Designing a minibinder for a PARP-type domain

A binder that covers a protein surface takes water away from it. Oily side chains welcome this, but buried charges and backbone groups need new partners. The target here, a PARP-type domain-containing protein from a Candidatus Rokubacteria bacterium, mixes oily and polar groups across its helices, strands and loops, so a binder must supply the appropriate chemistry at each spot.

Target sequence: MDEDVARQLIHQKLHEGRLPRSRAVDIWVAPGDGQVCDGCGTAIARKQQIVWGIATRDRTSLQFHEDCFQIWDAERLVLAPREPDGGKSPA

Starting binder, 86 residues: MSEKIKEFLKVVKRFLEFLKENDREEYRPHRRVFEEAIRAVEEGKSREALERVLEKLIDLFDREHSAFSLYFYVAISLIREMIKQQ

Co-folded model of the target and the binder:
């Protein structure tokens, strides 16, 4: 996957409101099984890792390639107001 | 060992390899904490040891302001899952 293409797609989706801007909680990681990445829109293969999460504000379920999760998490901070808790799960 | 823990551990180990390959001074705290986390899981350390590692992970993540956010989320989830199985 071309990282620059994925970043552009994720940025566009965030701008359009198609991806949430709140942080993810309840993170789960497993091998892919053909699920569609919410970031780049391509399948997550068995040799790749899928990352699931739940966006806190609207409880939206999310699934990403490993790299796409990192991109989304970084890009949402640019577009969203900063929260004092730093965007991690509550301890 | 649960499949969830095995997958989280795989990701955390891969990140540690990245940190070792990138021998930068600013990554020294990351190498130390992530190594400690992996050891705590693999050696089946006590709840108290796991809680100390969890605290260190959270403290470091707060200072980093989202750098490497996925790997912190996964490592924290890994340690929490290990604590639940105590």
């Amino acid at each position: 996957m071309d990282e620059d293409v994925a970043r552009q797609l994720i940025h566009q989706k965030l701008h359009e409101g198609r991806l949430p801007r709140s942080r993810a909680v309840d993170i789960w990681v497993a091998p892919g099984d053909g699920q569609v990445c919410d970031g780049c829109g391509t399948a997550i293969a068995r040799k790749q890792q899928i990352v699931w999460g739940i966006a806190t504000r609207d409880r939206t379920s999310l699934q990403f390639h490993e790299d796409c999760f990192q991109i989304w998490d970084a890009e949402r901070l640019v577009l969203a107001p900063r929260e004092p808790d730093g965007g991690k799960s509550p301890a | 060992m649960s499949e969830k823990i095995k997958e989280f551990l795989k990701v955390v180990k891969r990140f540690l390899e990245f940190l070792k390959e990138n021998d930068r001074e600013e990554y020294r705290p990351h190498r130390r904490v992530f190594e400690e986390a992996i050891r705590a899981v693999e050696e089946g350390k006590s709840r108290e040891a796991l809680e100390r590692v969890l605290e260190k992970l959270i403290d470091l993540f707060d200072r980093e302001h989202s750098a490497f956010s996925l790997y912190f989320y996964v490592a924290i989830s890994l340690i929490r899952e290990m604590i639940k199985q105590q």

All structures and binding outcomes here are computed by a model, and none has been measured. Each mutant is built on the baseline, the best design so far, and compared with it.

1. Does changing H to F at position 65 and S to Q at position 69 undermine the starting binder? Yes, the prediction is worse. Binder position 65, in a loop, becomes oilier, while position 69, in the fourth helix, gains a longer polar side chain. Neither design settles reliably on the target, so contacts cannot explain the difference.

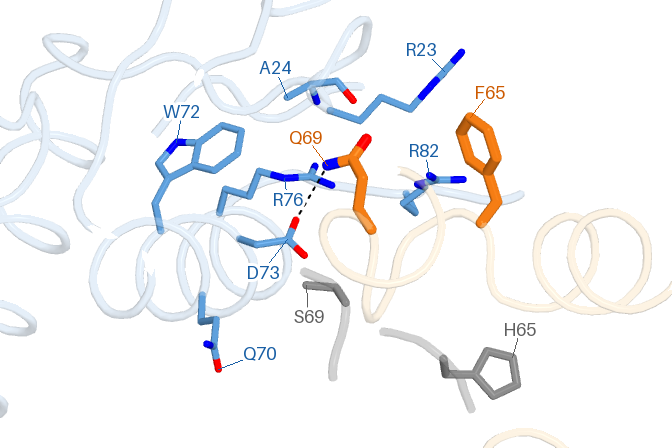
S to Q at 69 and H to F at 65 near target Q70, D73 and R76, with old side chains gray, new ones orange and target residues blue. Dashes in these pictures mark polar contacts in a single prediction; the text goes by what most predictions agree on, which may be fewer bonds.

2. Could you tell me whether K to E at position 4 and L to F at position 70 improve affinity? No, predicted affinity drops. One substitution reverses a charge in the binder's first helix, and the other puts an aromatic ring in the fourth. The model still cannot place the binder with confidence, leaving the cause unclear.

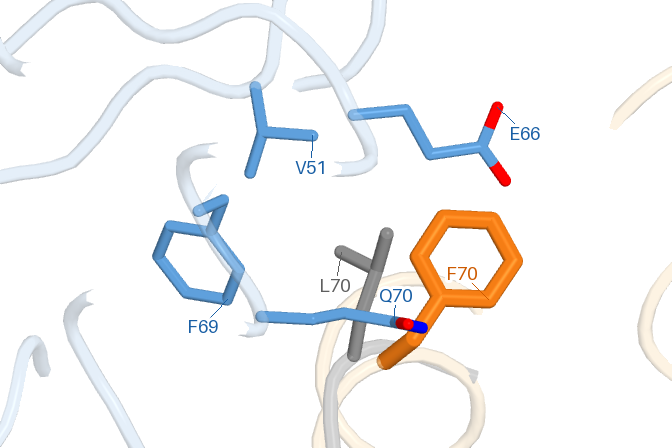
L to F at 70, with target V51, E66, F69 and Q70.

3. Gain, loss or no change from K to Y at position 4, K to N at position 10 and Y to F at position 73? A predicted loss. The first helix gives up two positive charges, and the ring at binder position 73 loses its hydrogen-bonding hydroxyl. With no dependable complex to inspect, we cannot single out a culprit.

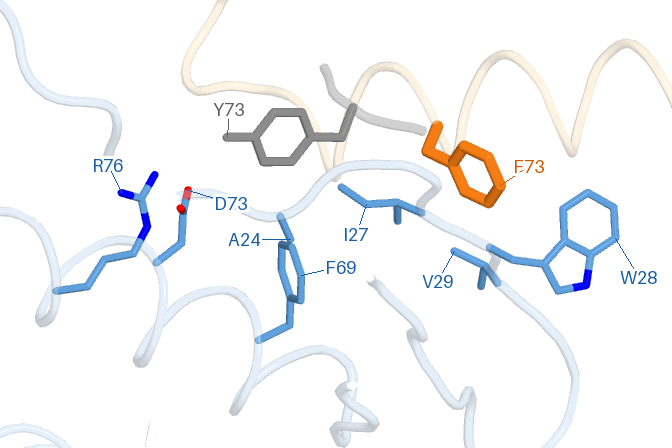
Y to F at 73, with target I27, F69, D73 and R76.

4. How do L to E at position 70 and Y to N at position 71 alter the way the binder recognises the target? Modelled recognition worsens. Two large, water-avoiding side chains in the fourth helix become polar. That could remove surface useful for binding, but the binder's placement remains too uncertain to tell.

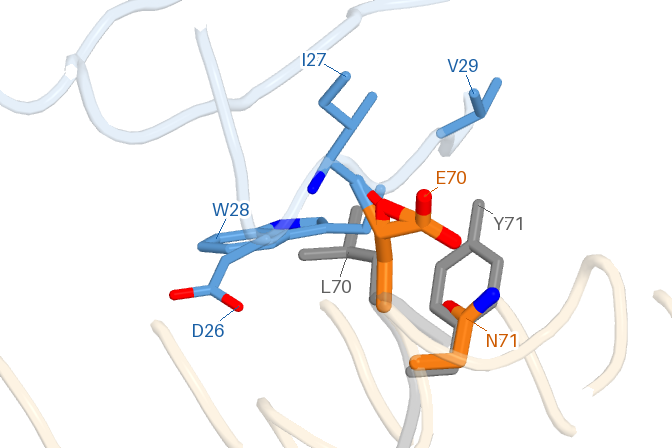
L to E at 70 and Y to N at 71, with the old binder overlaid on the new pose beside target D26 through V29.

5. Do R to L at position 14 and S to A at position 77 set the baseline back? Yes, the computed result is worse. The first helix loses a charge and the fourth a hydroxyl, both able to form hydrogen bonds. Again there are no trustworthy contacts to explain it, and the starting binder remains the baseline.

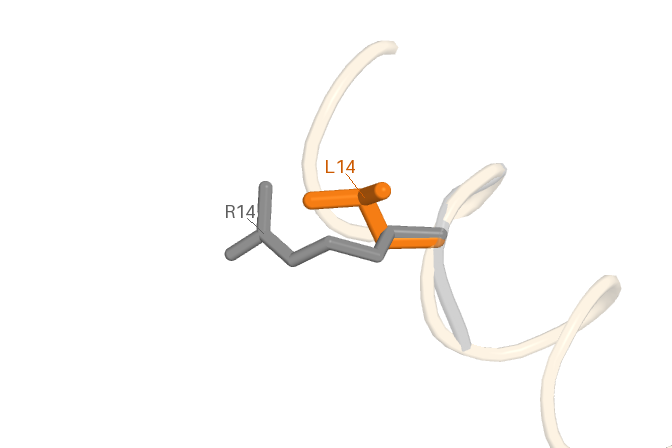
R to L at 14, with the old binder overlaid on the new pose and no target residue close enough to draw.

6. Would you say that K to R at position 4, F to N at position 8 and S to G at position 66 improve affinity? Yes, predicted affinity improves greatly, and a definite binding arrangement appears. In the binder's first helix, R4 and N8 both rest against target W28, and N8 hydrogen bonds to the backbone of target I27 and V29. An amide can donate and accept hydrogen bonds, which suits an exposed strand edge and is beyond a phenyl ring. Binder G66, in a loop, makes no lasting contact. N8 is an appealing explanation, but the substitutions arrive together, and all three enter the baseline.

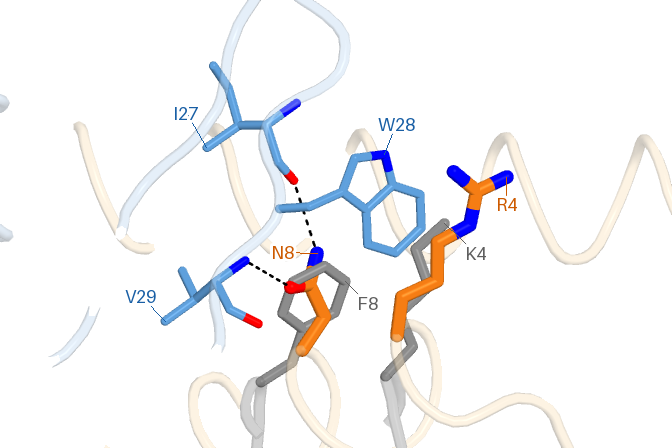
F to N at 8 and K to R at 4, with target I27, W28 and V29.

7. Is it gain, loss or no change for N to V at position 8 and S to M at position 77? A large predicted loss. In the baseline, binder S77 lies against target D26, I27 and W28 and, like N8, hydrogen bonds to the I27 backbone. Neither replacement side chain can supply those bonds, and the binder no longer has a reliable placement. This stretch of backbone seems to need polar partners.

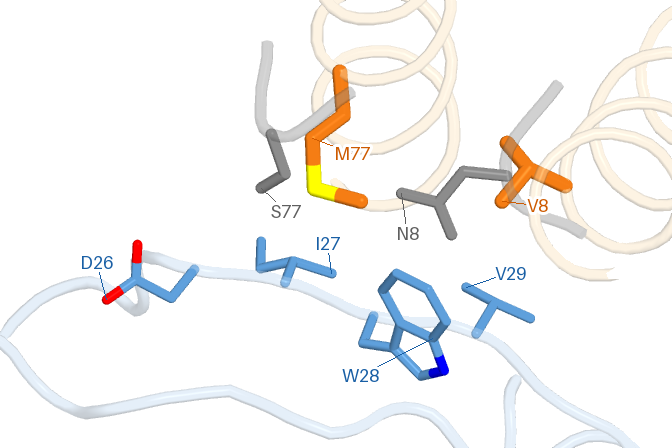
S to M at 77 and N to V at 8, with target D26 through V29.

8. What do R to W at position 4 and L to R at position 78 do to recognition? It is predicted to worsen sharply. Binder R4 had lain against target W28, with L78 in the fourth helix just grazing it, and now the arrangement becomes uncertain. A bulky ring may fit poorly where arginine could bend, or a charge may be unwelcome at the formerly oily position 78.

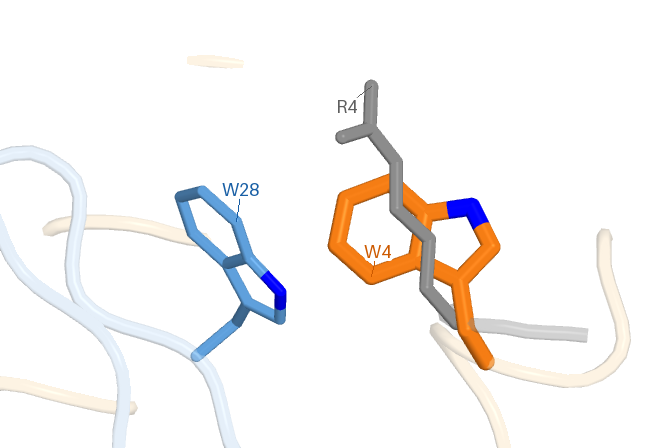
R to W at 4, with target W28.

9. Do N to S at position 8, K to L at position 45 and L to F at position 70 undermine what the baseline does well? Yes, the prediction is worse, though the binder stays docked. Binder S8 only brushes target W28 and V29 and lacks the backbone hydrogen bonds of N8, perhaps because serine is too short. Binder E81 also loses its contact with W28. Binder F70 meets the same target residues as L70 did (V51, E66, F69 and Q70), and loop position 45 has no steady contact either way. Position 8 is the likeliest cause, though it is not tested alone.

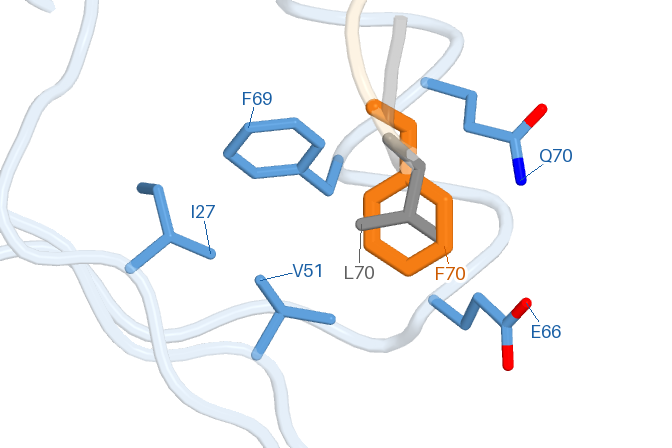
L to F at 70, with target I27, V51, E66, F69 and Q70.

10. Can you tell whether I to L at position 5, N to W at position 8 and V to L at position 74 improve affinity? No, predicted affinity falls steeply. Binder I5 had lightly touched target W28, and V74 had skimmed I27 and V29. Their replacements are conservative, whereas tryptophan puts a large ring where the N8 amide met the target backbone. Crowding and lost hydrogen bonds could explain why the model finds no dependable complex.

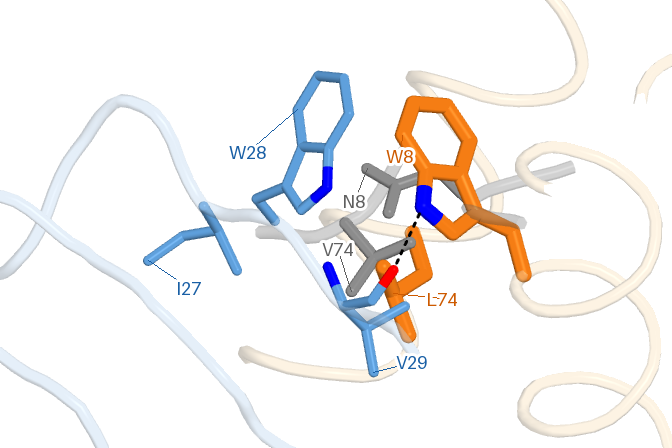
N to W at 8 and V to L at 74, with target I27, W28 and V29.

11. Gain, loss or no change from E to I at position 7 and V to I at position 11? A large loss in the prediction. In the first helix, binder E7 had grazed target V29 and P31, while V11 sat against V29. More hydrocarbon might seem to suit these oily neighbours, yet the binder loses its defined placement. There may be little spare room beside the strand.

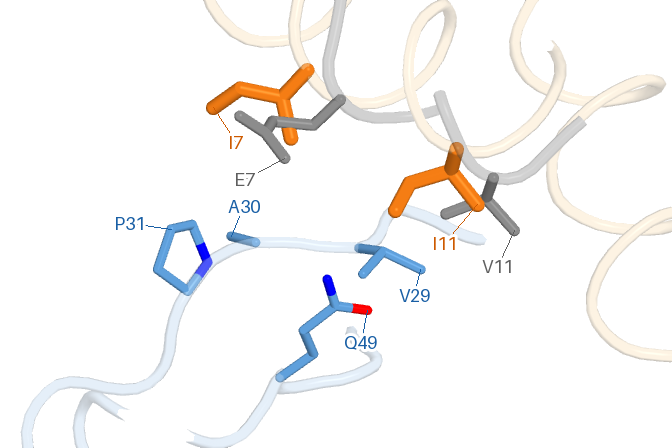
E to I at 7 and V to I at 11, with target V29, A30 and P31.

12. How does recognition respond to R to I at position 4 and L to M at position 78? Computed recognition worsens. Binder I4 still leans on target W28, and M78 touches it as lightly as L78 did. The visible change is at binder N8, which gains contact with target V29 but loses its hydrogen bond to the I27 backbone. A substitution can apparently preserve its own contact while disturbing a neighbour's.

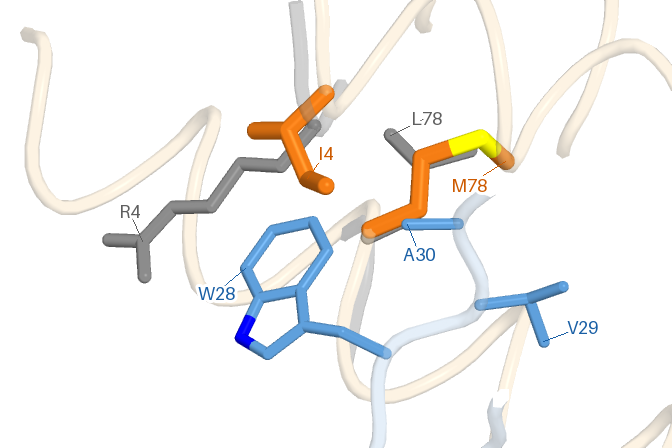
R to I at 4 and L to M at 78, with target W28, V29 and A30.

13. Do E to N at position 7 and Y to A at position 71 undermine the baseline? No, they build on it, with a large predicted gain. Binder N7 skims target V29 and P31 as E7 did, and now A30 too. Position 71 has no steady target contact before or after. Such small differences do not explain the gain, though shedding a charge beside oily residues or trimming a bulky ring might help. Both substitutions are carried forward.

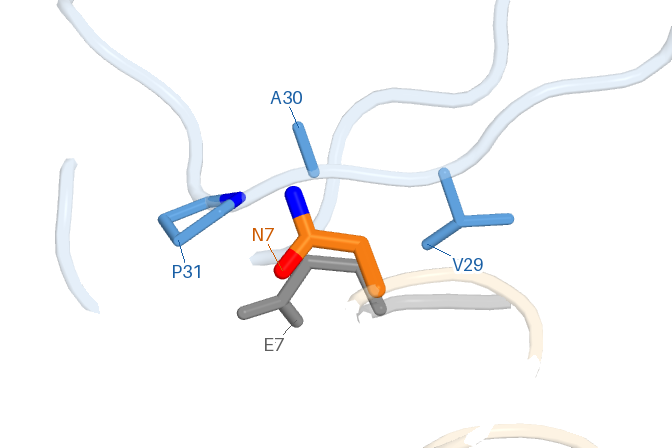
E to N at 7, with target V29, A30 and P31.

14. Please consider H to P at position 65 and F to N at position 68: does affinity improve? Yes, predicted affinity rises. Both lie in the binder loop before the fourth helix, and neither old residue held a contact. P65 still has none, while N68 lightly touches target Q70. Further along, binder Y73 gains a hydrogen bond to target R76. Proline restricts the backbone and asparagine suits turns, so the loop may position the helix better. Both join the baseline.

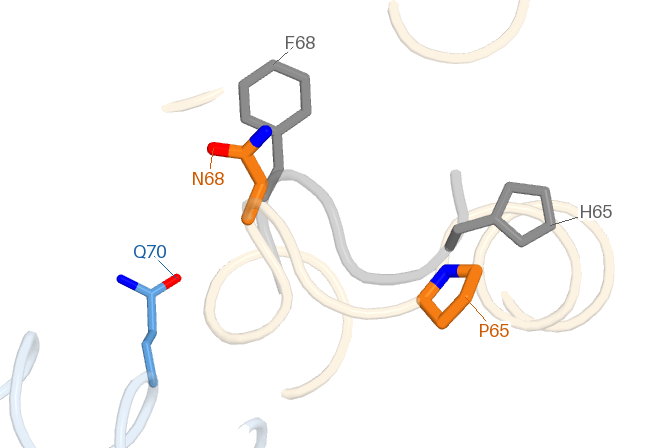
F to N at 68 and H to P at 65, with target Q70.

15. Should we expect gain, loss or no change from R to F at position 4 and V to I at position 11? A predicted loss. Binder F4 keeps the contact with target W28, and I11 keeps that with V29. Around them, binder S77 trades its packing against target I27 for W28, L78 moves against W28, and N8 against V29. N8 also loses its hydrogen bond to I27, as in mutant 12, which likewise replaced R4. Extra packing does not seem to make up for that bond.

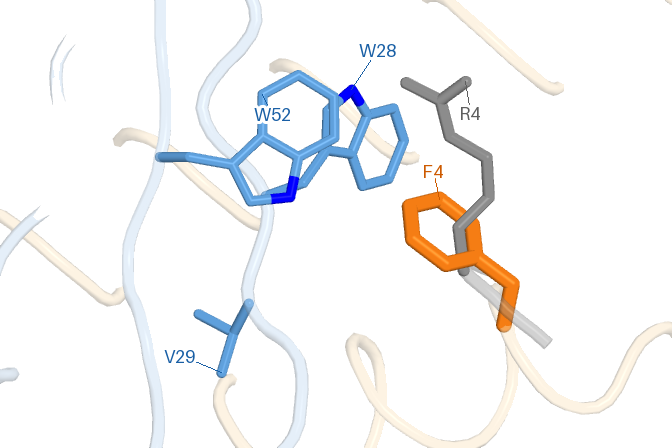
R to F at 4, with target W28, V29 and W52.

16. How is recognition altered by I to G at position 5, N to L at position 68 and L to V at position 70? It is predicted to be much worse, with no reliable docking. Binder L70 had nestled among target V51, E66, F69 and Q70, its backbone hydrogen bonding to Q70, and the shorter valine may not fill that space. Glycine may also loosen the first helix, where I5 grazed target W28, and leucine removes the amide beside target Q70. Any of these could contribute.

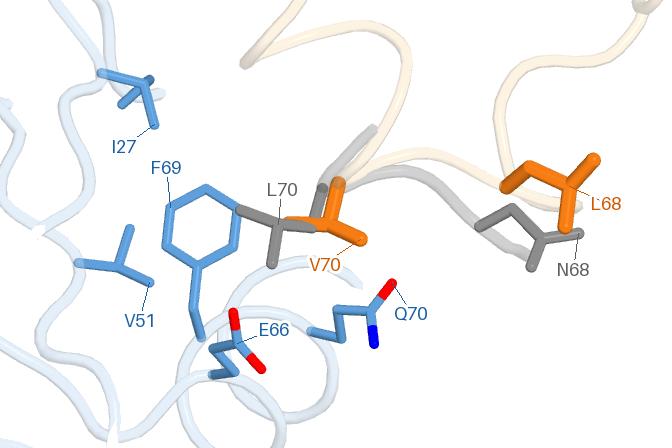
L to V at 70 and N to L at 68, with the mutant overlaid on the earlier pose near target V51, E66, F69 and Q70.

17. Do I to V at position 5 and N to Q at position 8 undermine the baseline's hold on the target? Yes, the modelled result is worse. Binder Q8 keeps the hydrogen bonds to target I27 and V29 and the contact with W28. V5 brushes W28 as I5 did, and binder N7 moves against V29. The contacts do not explain the decline, although the longer amide may cost more to hold still, or valine may support the helix less well.

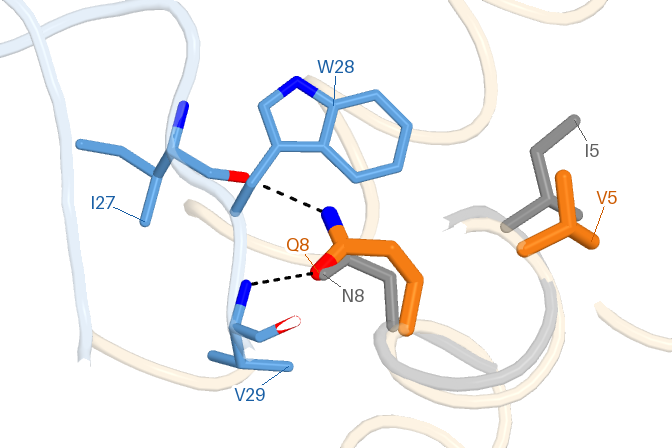
N to Q at 8 and I to V at 5, with target I27, W28 and V29.

The best design overall is mutant 14, which also carries the substitutions of mutants 6 and 13. It is predicted to bind far better than the starting binder, through a confidently modelled interface.

Final sequence: MSERIKNNLKVVKRFLEFLKENDREEYRPHRRVFEEAIRAVEEGKSREALERVLEKLIDLFDREPGANSLAFYVAISLIREMIKQQ

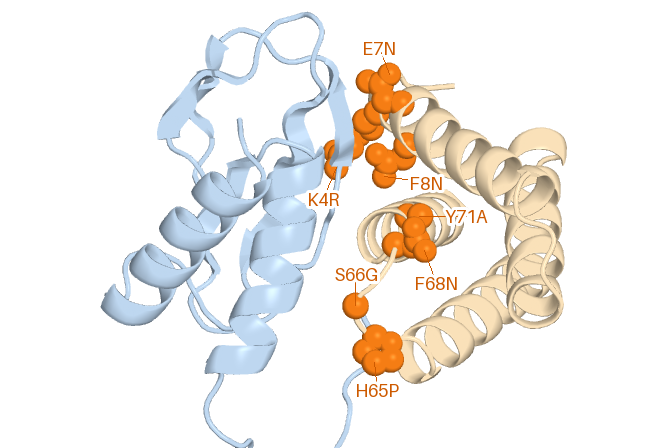
The whole final complex, with the target pale blue, the binder pale orange and side chains that differ from the start as orange spheres.

What does this target want? Along target I27 to V29, the predictions favor compact polar side chains that bond to the backbone, namely binder N8 and S77. Around these, they favor flexible R4 and E81 against target W28, and a small oily V11 against target V29.

At the target's helix, they favor leucine at binder position 70, tucked against target V51 and F69, with polar partners nearby. Binder R14 forms a salt bridge with target E66, and binder S69 hydrogen bonds to target D73. Binder Y73 lays its ring against target I27 and F69 while hydrogen bonding to target D73 and R76. Farther out, binder R80 bonds to the backbone of target A91. The predictions also favor N7 paired with A71, and P65 paired with N68, although these barely reach the target, if at all.

Because substitutions always come in groups, the cautions are inferences. The predictions disfavor oily or aromatic replacements at binder positions 4 and 8, a shorter or longer polar side chain at 8, extra bulk at 11 or 77, and giving up leucine at 70. Above all, they favor keeping the hydrogen bonds to the target's strand over adding oily contact around it.